Interviewer: The target is a ThiS family protein from Pseudomonas: MPQIIIASQFADLTNGRKTWALPCANALQLMEGLRVDEPLLYSAIVEGDYRLKPFISLVIDDIPYADEEQWSEIPLNAHSTALIISAVAGG

The starting antibody Fv, numbered sequentially along each chain, is: VH: EVQLVQSGAEVKKPGESLKISCKGSGYNFISNYIAWVRQMPGKGLEWMGMIYLYINVARYSPSFQGQVTISADKSITTAYLQWSSLKASDTAMYYCARGDFGYFGAYPYWGQGTLVTVSS VL: DIVMTQTPLSSPVTLGQPASISCRSSQSLRYPKKGNLLSWLQQRPGQPPRLLIYKASDRFSGVPDRFSGSGAGTDFTLKISRVEAEDVGVYYCMQTKQNPKTFGGGTKVEIK

The two are predicted to dock like this:
């Protein structure tokens, strides 16, 4: 399963959990899984219509994605890493 | 200026353990990650896996999963590649490479390599 | 895994003449708004790999303009417009679209 990783600044929103596995085949399913499983995190990083808030990046296999992506067209596989970071965090 | 400095060459026997290092300088940890790449004598390049130093999370190529451990000590900006029990087939040059999200998975910076020789 | 196939295996070339190296991927390396996620590396004899080109056509800082990358989708080319003695080495393509990252088998450029 893909591994989800969040920056430490978000850990309070997930009860201190920084990494976990989430079954998803693409970034849209990833976003839907977060919405269901981690609603506080989801609300902190996503505005309506699955749009990432300003300064939030979703990094999948080292490729950064931001607002206005076609999430269903971005695949994840069992070896994928999805990193959620703020673009303004740490220099 | 970004520089990656790897630990020195190693001569080992089968069954021994080994941990080699890749120390970075002149870069920010948060957006950076380190990959390990194997080059067997006279052969091409093989991506072994990578680590996000800031959060100390490693991911592996399926070919190397369970064969090696990739780890980091962010306090000294160092990544490690480790074997619990070396085999003769582990004889190779091992490179570390630093990525940055601005290069979309490419590796602009490479260490000098660490030659590992495993022989009875 | 995305399989990368390079041709030729060896490219002997006369000094000052062009060289052309081909790389083909088993799946498209194109993403919308990200371009084509393919890199070219140079490995001179006895040296570590060096990044030449990323995103199929973007030269890395300090790389001479005699090196150019082109192609899209599954077919990519590295060209050296006038081969110099220092260009001797092995050239690798590398897909950076997804994990695991994978390399082509390499192309040796040598002076004949």

Designer: Every structure and binding outcome here is a computational prediction, and none comes from an assay.

Interviewer: With H: and L: marking the heavy and light chains, and target residues unprefixed, what does H:I30L/H:G105S do?

Designer: H:Ile30 only grazes Gly91, and H:Gly105 grazes Asp62. The pair is expected to hurt badly, so the start remains the incumbent, our best design so far. No reliable pose emerges, which such faint contacts do not explain.

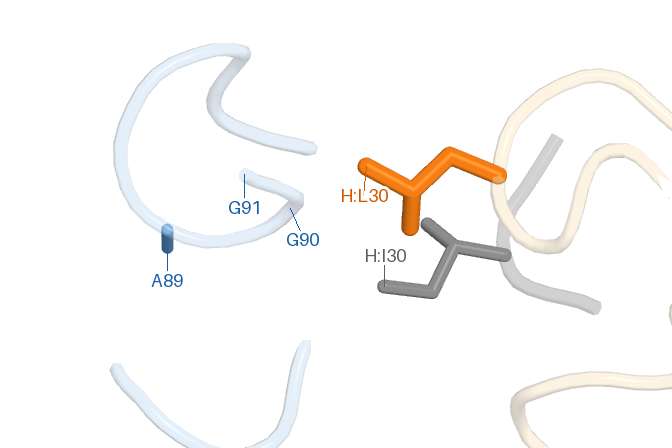
H:I30L near Ala89, Gly90 and Gly91, with the old side chain gray, the new one orange and target residues blue. Here and below, any dashes link polar atoms that lie close in one sampled model; the description keeps to bonds found in a majority of the models.

Interviewer: What about H:V57P, in CDR-H2?

Designer: H:Val57 rests against Ile5. Predicted binding is weaker. Proline meets Thr19 instead, and H:Tyr52 loses its packing against Ile5 and Thr81, suggesting that the rigid ring shifts the loop.

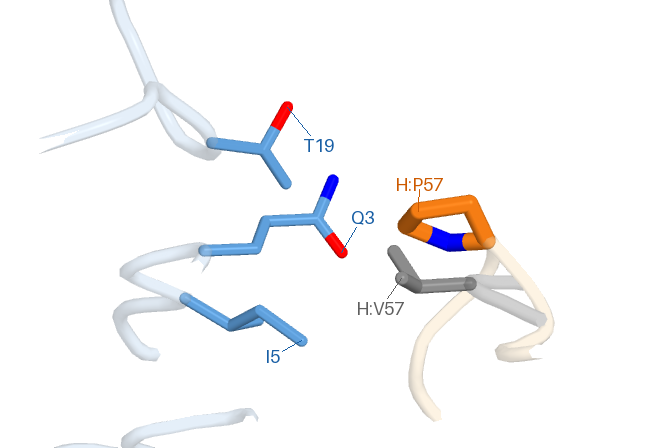
H:V57P with Gln3, Ile5 and Thr19.

Interviewer: And L:K97L/L:K101N, in CDR-L3?

Designer: L:Lys97 brushes Asp61 and Ile63, while L:Lys101 hydrogen-bonds to the Asp61 backbone and forms a salt bridge with Asp62. The variant is predicted to be highly deleterious and has no dependable pose. Removing positive charge beside these aspartates is a plausible cause.

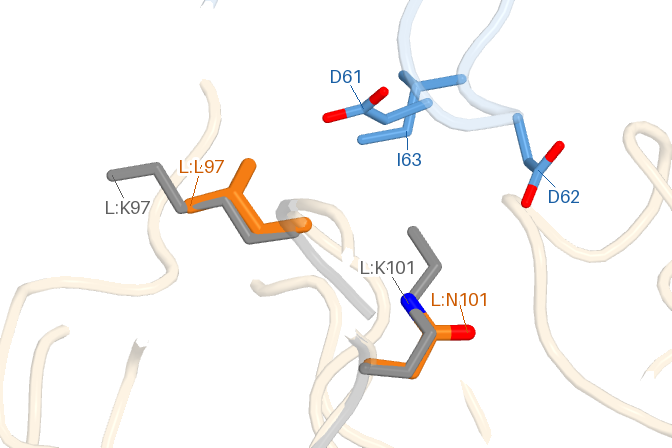
L:K97L/L:K101N, overlaid on the incumbent's pose, with Asp61, Asp62 and Ile63.

Interviewer: How does H:Y33H/H:F104W fare?

Designer: H:Tyr33 in CDR-H1 lies against Asp62, and H:Phe104 in CDR-H3 against Pro64. Together the changes are predicted to be harmful. Histidine adds a hydrogen bond to Asp62 and tryptophan reaches Ile63, while H:Arg59 loses its bond to the His79 backbone. These contacts give no clear explanation.

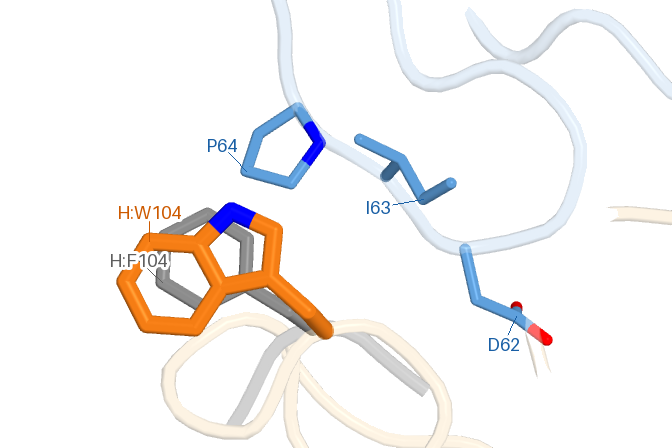
H:F104W with Asp62, Ile63 and Pro64.

Interviewer: What if H:Y33R alone replaces that tyrosine beside Asp62?

Designer: Predicted binding is much weaker, with no settled pose. Although arginine complements the aspartate's charge, this spot may need the shape of a ring.

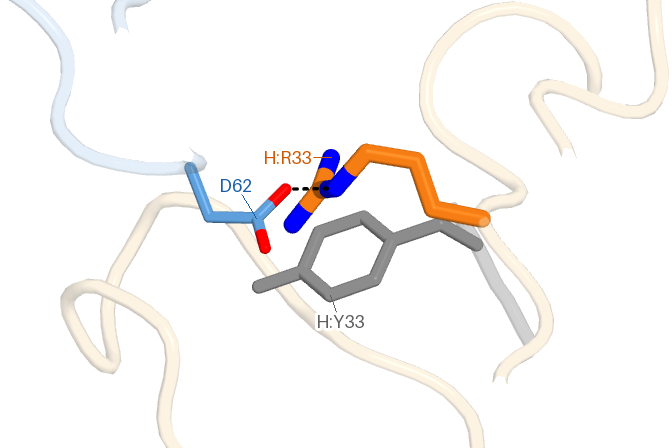
H:Y33R beside Asp62.

Interviewer: What happens with H:I30Q/H:Y52K?

Designer: H:Ile30 skims Gly91, whereas H:Tyr52 lies across Ile5, Thr81 and Leu83 and hydrogen-bonds to Asp62. This is expected to hurt greatly, and the binder cannot be placed with confidence. Lysine probably covers those strands poorly, though its effect is not isolated.

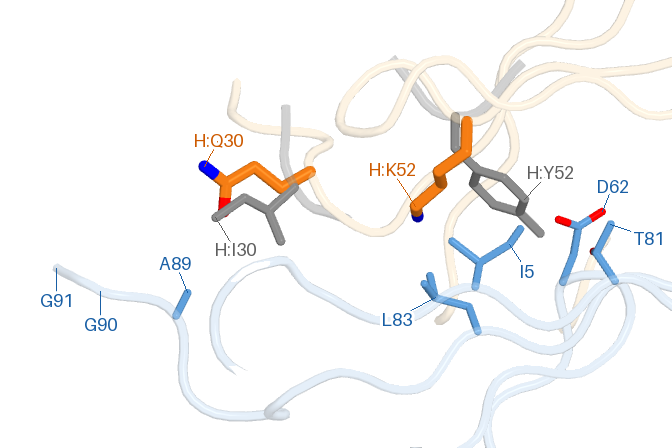
H:I30Q/H:Y52K with Ile5, Asp62, Thr81, Leu83 and Gly91.

Interviewer: And H:I30L/L:Q98N?

Designer: H:Ile30 has its faint Gly91 contact, and L:Gln98 brushes Asp61 and Asn77. The pair is predicted to be neutral and is not kept. Leucine grazes Ile85, and asparagine hydrogen-bonds to Asp61 and the Pro75 backbone, perhaps merely replacing bonds to water. Since H:I30L is tolerated here, H:G105S looks the likelier culprit earlier.

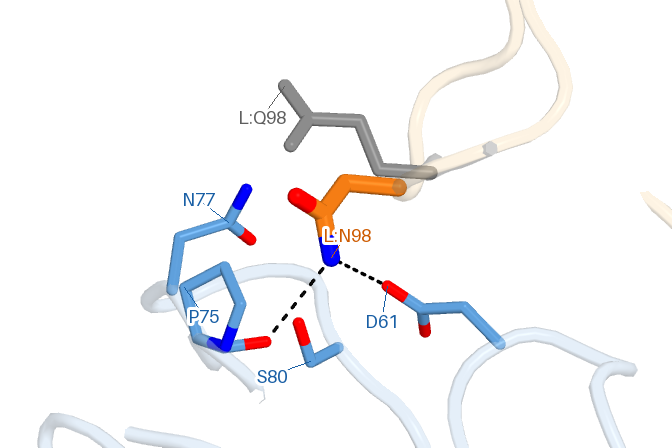
L:Q98N with Asp61, Pro75, Asn77 and Ser80.

Interviewer: What does H:F101M/L:K34L do?

Designer: H:Phe101 in CDR-H3 nestles among Val59, Asp62, Pro64, Leu83 and Ile85. L:Lys34 in CDR-L1 lies along Ile63 and Tyr65 and hydrogen-bonds to the Pro64 backbone. The combination is predicted to be very harmful, leaving no trustworthy pose. Losing either the ring or the hydrogen bond could be responsible.

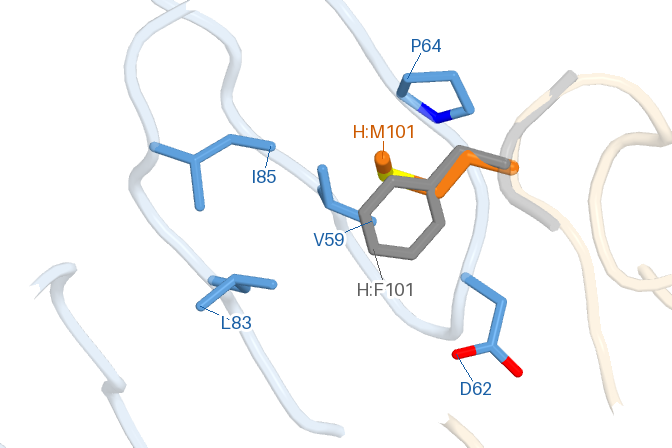
H:F101M with Val59, Asp62, Pro64, Leu83 and Ile85.

Interviewer: How about H:R59W?

Designer: H:Arg59 in CDR-H2 leans on His79 and hydrogen-bonds to Thr81 and the backbone of Ala78, His79 and Ser80. Tryptophan is predicted to be strongly deleterious. There is no reliable pose, possibly because its broad, rigid ring does not fit beside this loop.

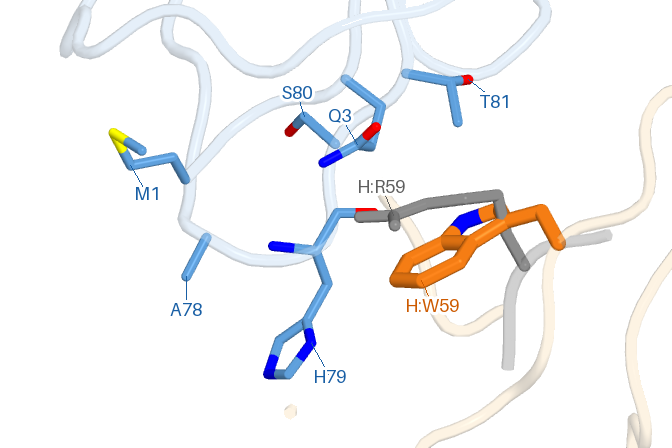
H:R59W with Ala78, His79, Ser80 and Thr81.

Interviewer: And H:N28T/H:R59L?

Designer: H:Asn28 in CDR-H1 has no lasting target contact, and H:Arg59 holds the loop just described. Predicted binding is weaker, though the drop is smaller than with tryptophan. The pose is again uncertain. Leucine's shape may suit the site poorly, but H:N28T could contribute.

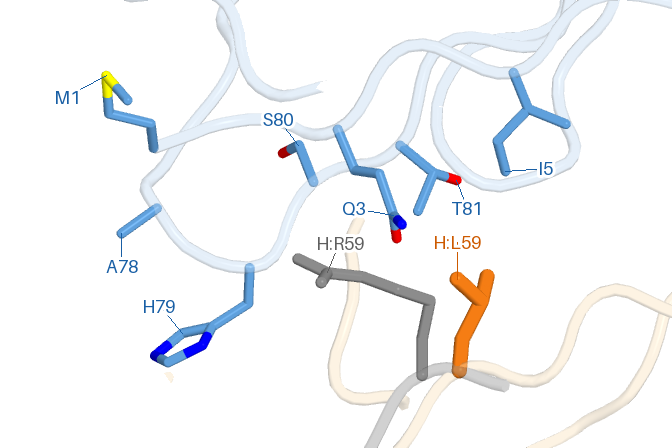
H:R59L with Gln3, Ile5, His79 and Thr81.

Interviewer: What comes of H:F104M/L:Y31R?

Designer: H:Phe104 touches Pro64, and L:Tyr31 in CDR-L1 contacts Ile63, Tyr65 and Pro75. The pair is expected to help greatly and becomes the incumbent. Methionine meets both Ile63 and Pro64, while arginine hydrogen-bonds to Tyr65 and stays against Pro75. Flexible side chains may follow this surface better, but neither change can be credited alone.

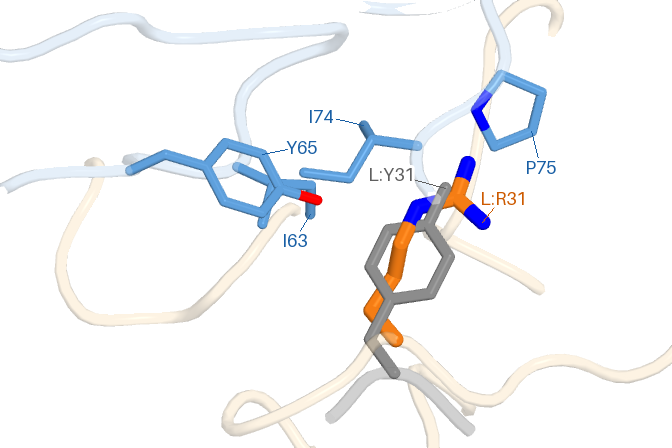
L:Y31R with Ile63, Tyr65, Ile74 and Pro75.

Interviewer: What about H:M104D/L:F60Y?

Designer: H:Met104 covers Ile63 and Pro64, while L:Phe60 in CDR-L2 makes no persistent contact. The variant is predicted to be harmless but no better, so the incumbent stays. Aspartate only skims the target, tyrosine stays clear, and L:Arg31 rearranges its contacts. Methionine's packing therefore seems dispensable.

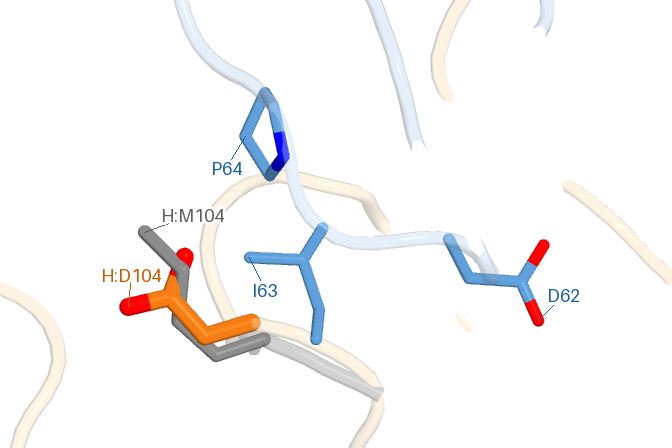
H:M104D with Asp62, Ile63 and Pro64.

Interviewer: And H:I55F, in CDR-H2?

Designer: In the incumbent, H:Ile55 touches Ile5 and Leu83. Phenylalanine is predicted to be beneficial and is carried forward. It keeps both contacts and reaches Ile85, probably burying more of the hydrophobic strand surface.

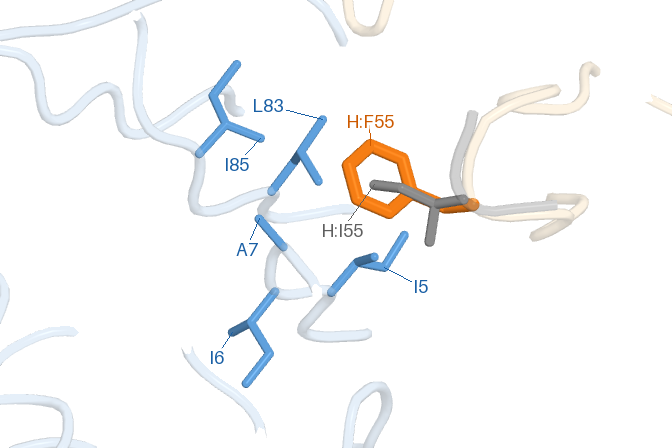
H:I55F with Ile5, Leu83 and Ile85.

Interviewer: How does H:Y52A/L:R31Y compare?

Designer: H:Tyr52 spans Ile5, Thr81 and Leu83 and bonds to Asp62, while L:Arg31 engages Tyr65 and Pro75. Predicted binding is far weaker. Alanine scarcely reaches Ile5, H:Phe101 loses Ile85, and the restored L:Tyr31 meets Tyr65, Ile74 and Pro75. A gap over the strands is a likely cause, though the reversion may also cost something.

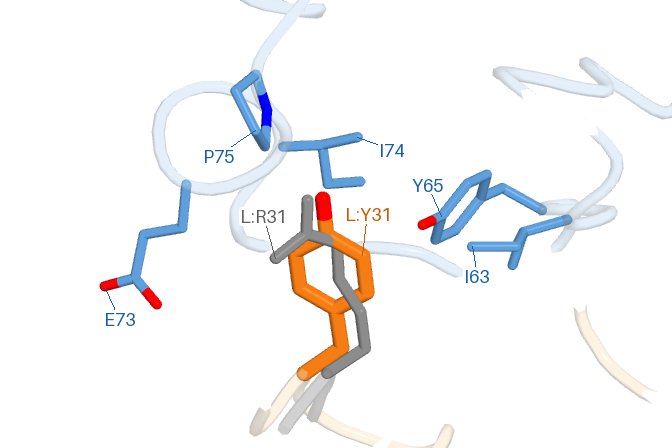
L:R31Y with Tyr65, Ile74 and Pro75.

Interviewer: What does H:F55W/H:F101D do?

Designer: H:Phe55 covers Ile5, Leu83 and Ile85, and H:Phe101 fills the adjoining patch around Val59 and Pro64. These changes are expected to hurt severely. Tryptophan trades Ile85 for Ala7, and aspartate holds no stable contact. A negative charge probably suits neither the hydrophobic patch nor nearby Asp62, but tryptophan's share is unknown.

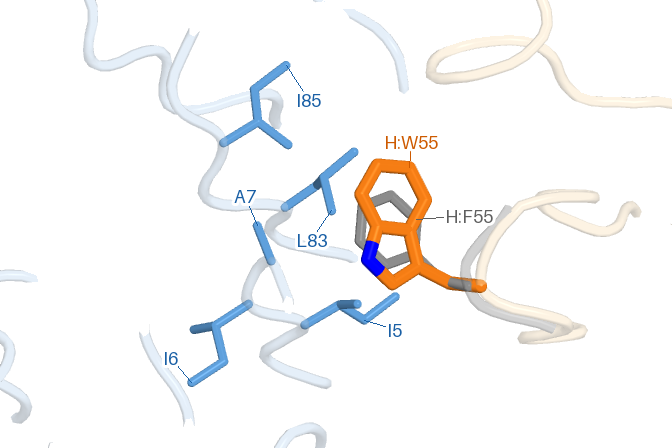
H:F55W with Ile5, Ala7, Leu83 and Ile85.

Interviewer: And L:K97Y?

Designer: L:Lys97 only brushes Asp61 and Ile63. The change is predicted to be neutral, leaving the incumbent in place. Tyrosine settles against Pro75, and L:Arg31 gains Ile63 as H:Met104 loses it, so the shifts may cancel.

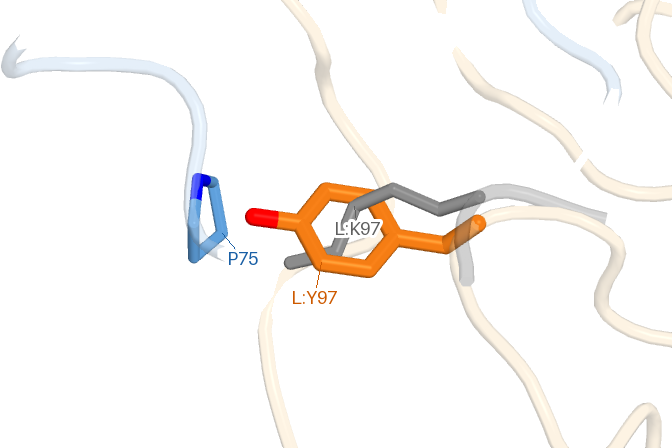
L:K97Y beside Pro75.

Interviewer: What happens with H:F55S/L:L37K?

Designer: H:Phe55 sits on Ile5, Leu83 and Ile85, and L:Leu37 in CDR-L1 on Ile63. The pair is predicted to be very harmful. Serine merely grazes Ile5, Ile6 and Lys18, while lysine still meets Ile63. Losing the ring and placing a charge against a hydrophobic residue could both matter.

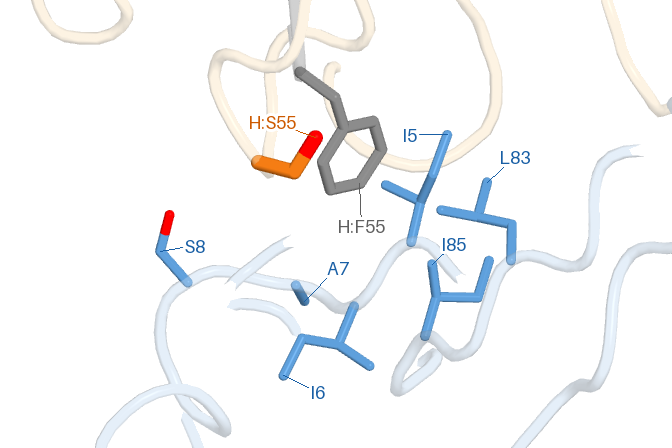
H:F55S with Ile5, Ile6, Leu83 and Ile85.

Interviewer: How about H:R59I/L:K97Y?

Designer: H:Arg59 now hydrogen-bonds to Gln3, Thr81 and the backbone of Ala78 and Ser80, while L:Lys97 skims Asp61 and Ile63. Predicted binding is stronger, and this becomes the incumbent. Isoleucine rests on Thr81 and tyrosine on Pro75. H:Met50 and H:Tyr52 gain packing against Asp62, and H:Tyr52 bonds to Thr81. Since L:K97Y alone is neutral, H:R59I likely supplies the gain, alone or in concert with it, perhaps by letting its neighbours settle closer.

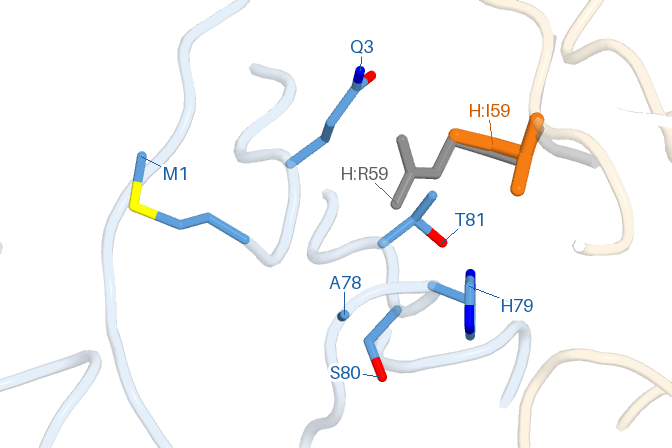
H:R59I with Gln3, Ala78, Ser80 and Thr81.

Interviewer: Which design ranks highest overall?

Designer: The one carrying H:I55F/H:R59I/H:F104M/L:Y31R/L:K97Y, whose predicted binding is far stronger than the start's, with a confidently modelled interface: VH: EVQLVQSGAEVKKPGESLKISCKGSGYNFISNYIAWVRQMPGKGLEWMGMIYLYFNVAIYSPSFQGQVTISADKSITTAYLQWSSLKASDTAMYYCARGDFGYMGAYPYWGQGTLVTVSS VL: DIVMTQTPLSSPVTLGQPASISCRSSQSLRRPKKGNLLSWLQQRPGQPPRLLIYKASDRFSGVPDRFSGSGAGTDFTLKISRVEAEDVGVYYCMQTYQNPKTFGGGTKVEIK

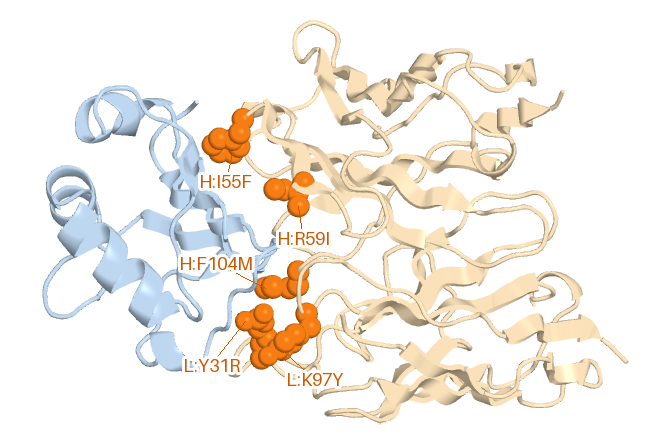
The final complex, with the target pale blue, the binder pale orange and side chains that differ from the start as orange spheres.

Interviewer: What does this target want from a binder?

Designer: The predictions favor aromatic cover for the hydrophobic strand face of Ile5, Val59, Leu83 and Ile85, supplied by H:Tyr52, H:Phe55 and H:Phe101. Around Asp61 and Asp62, they favor keeping H:Tyr33's ring, L:Lys101's positive charge and L:Asn99's hydrogen bonds. Compact H:Ile59 suits Thr81, at least alongside L:Tyr97. Along Ile63, Pro64, Tyr65 and Pro75, the preferred set is L:Arg31, L:Lys34, L:Leu37 and H:Met104, though the methionine appears replaceable.

They disfavor proline at H:57, arginine at H:33 and tryptophan at H:59. Paired changes also argue against small or charged replacements for the aromatics on the strands. Extra hydrogen bonds do not guarantee stronger predicted binding, and a side chain's fit appears to matter more.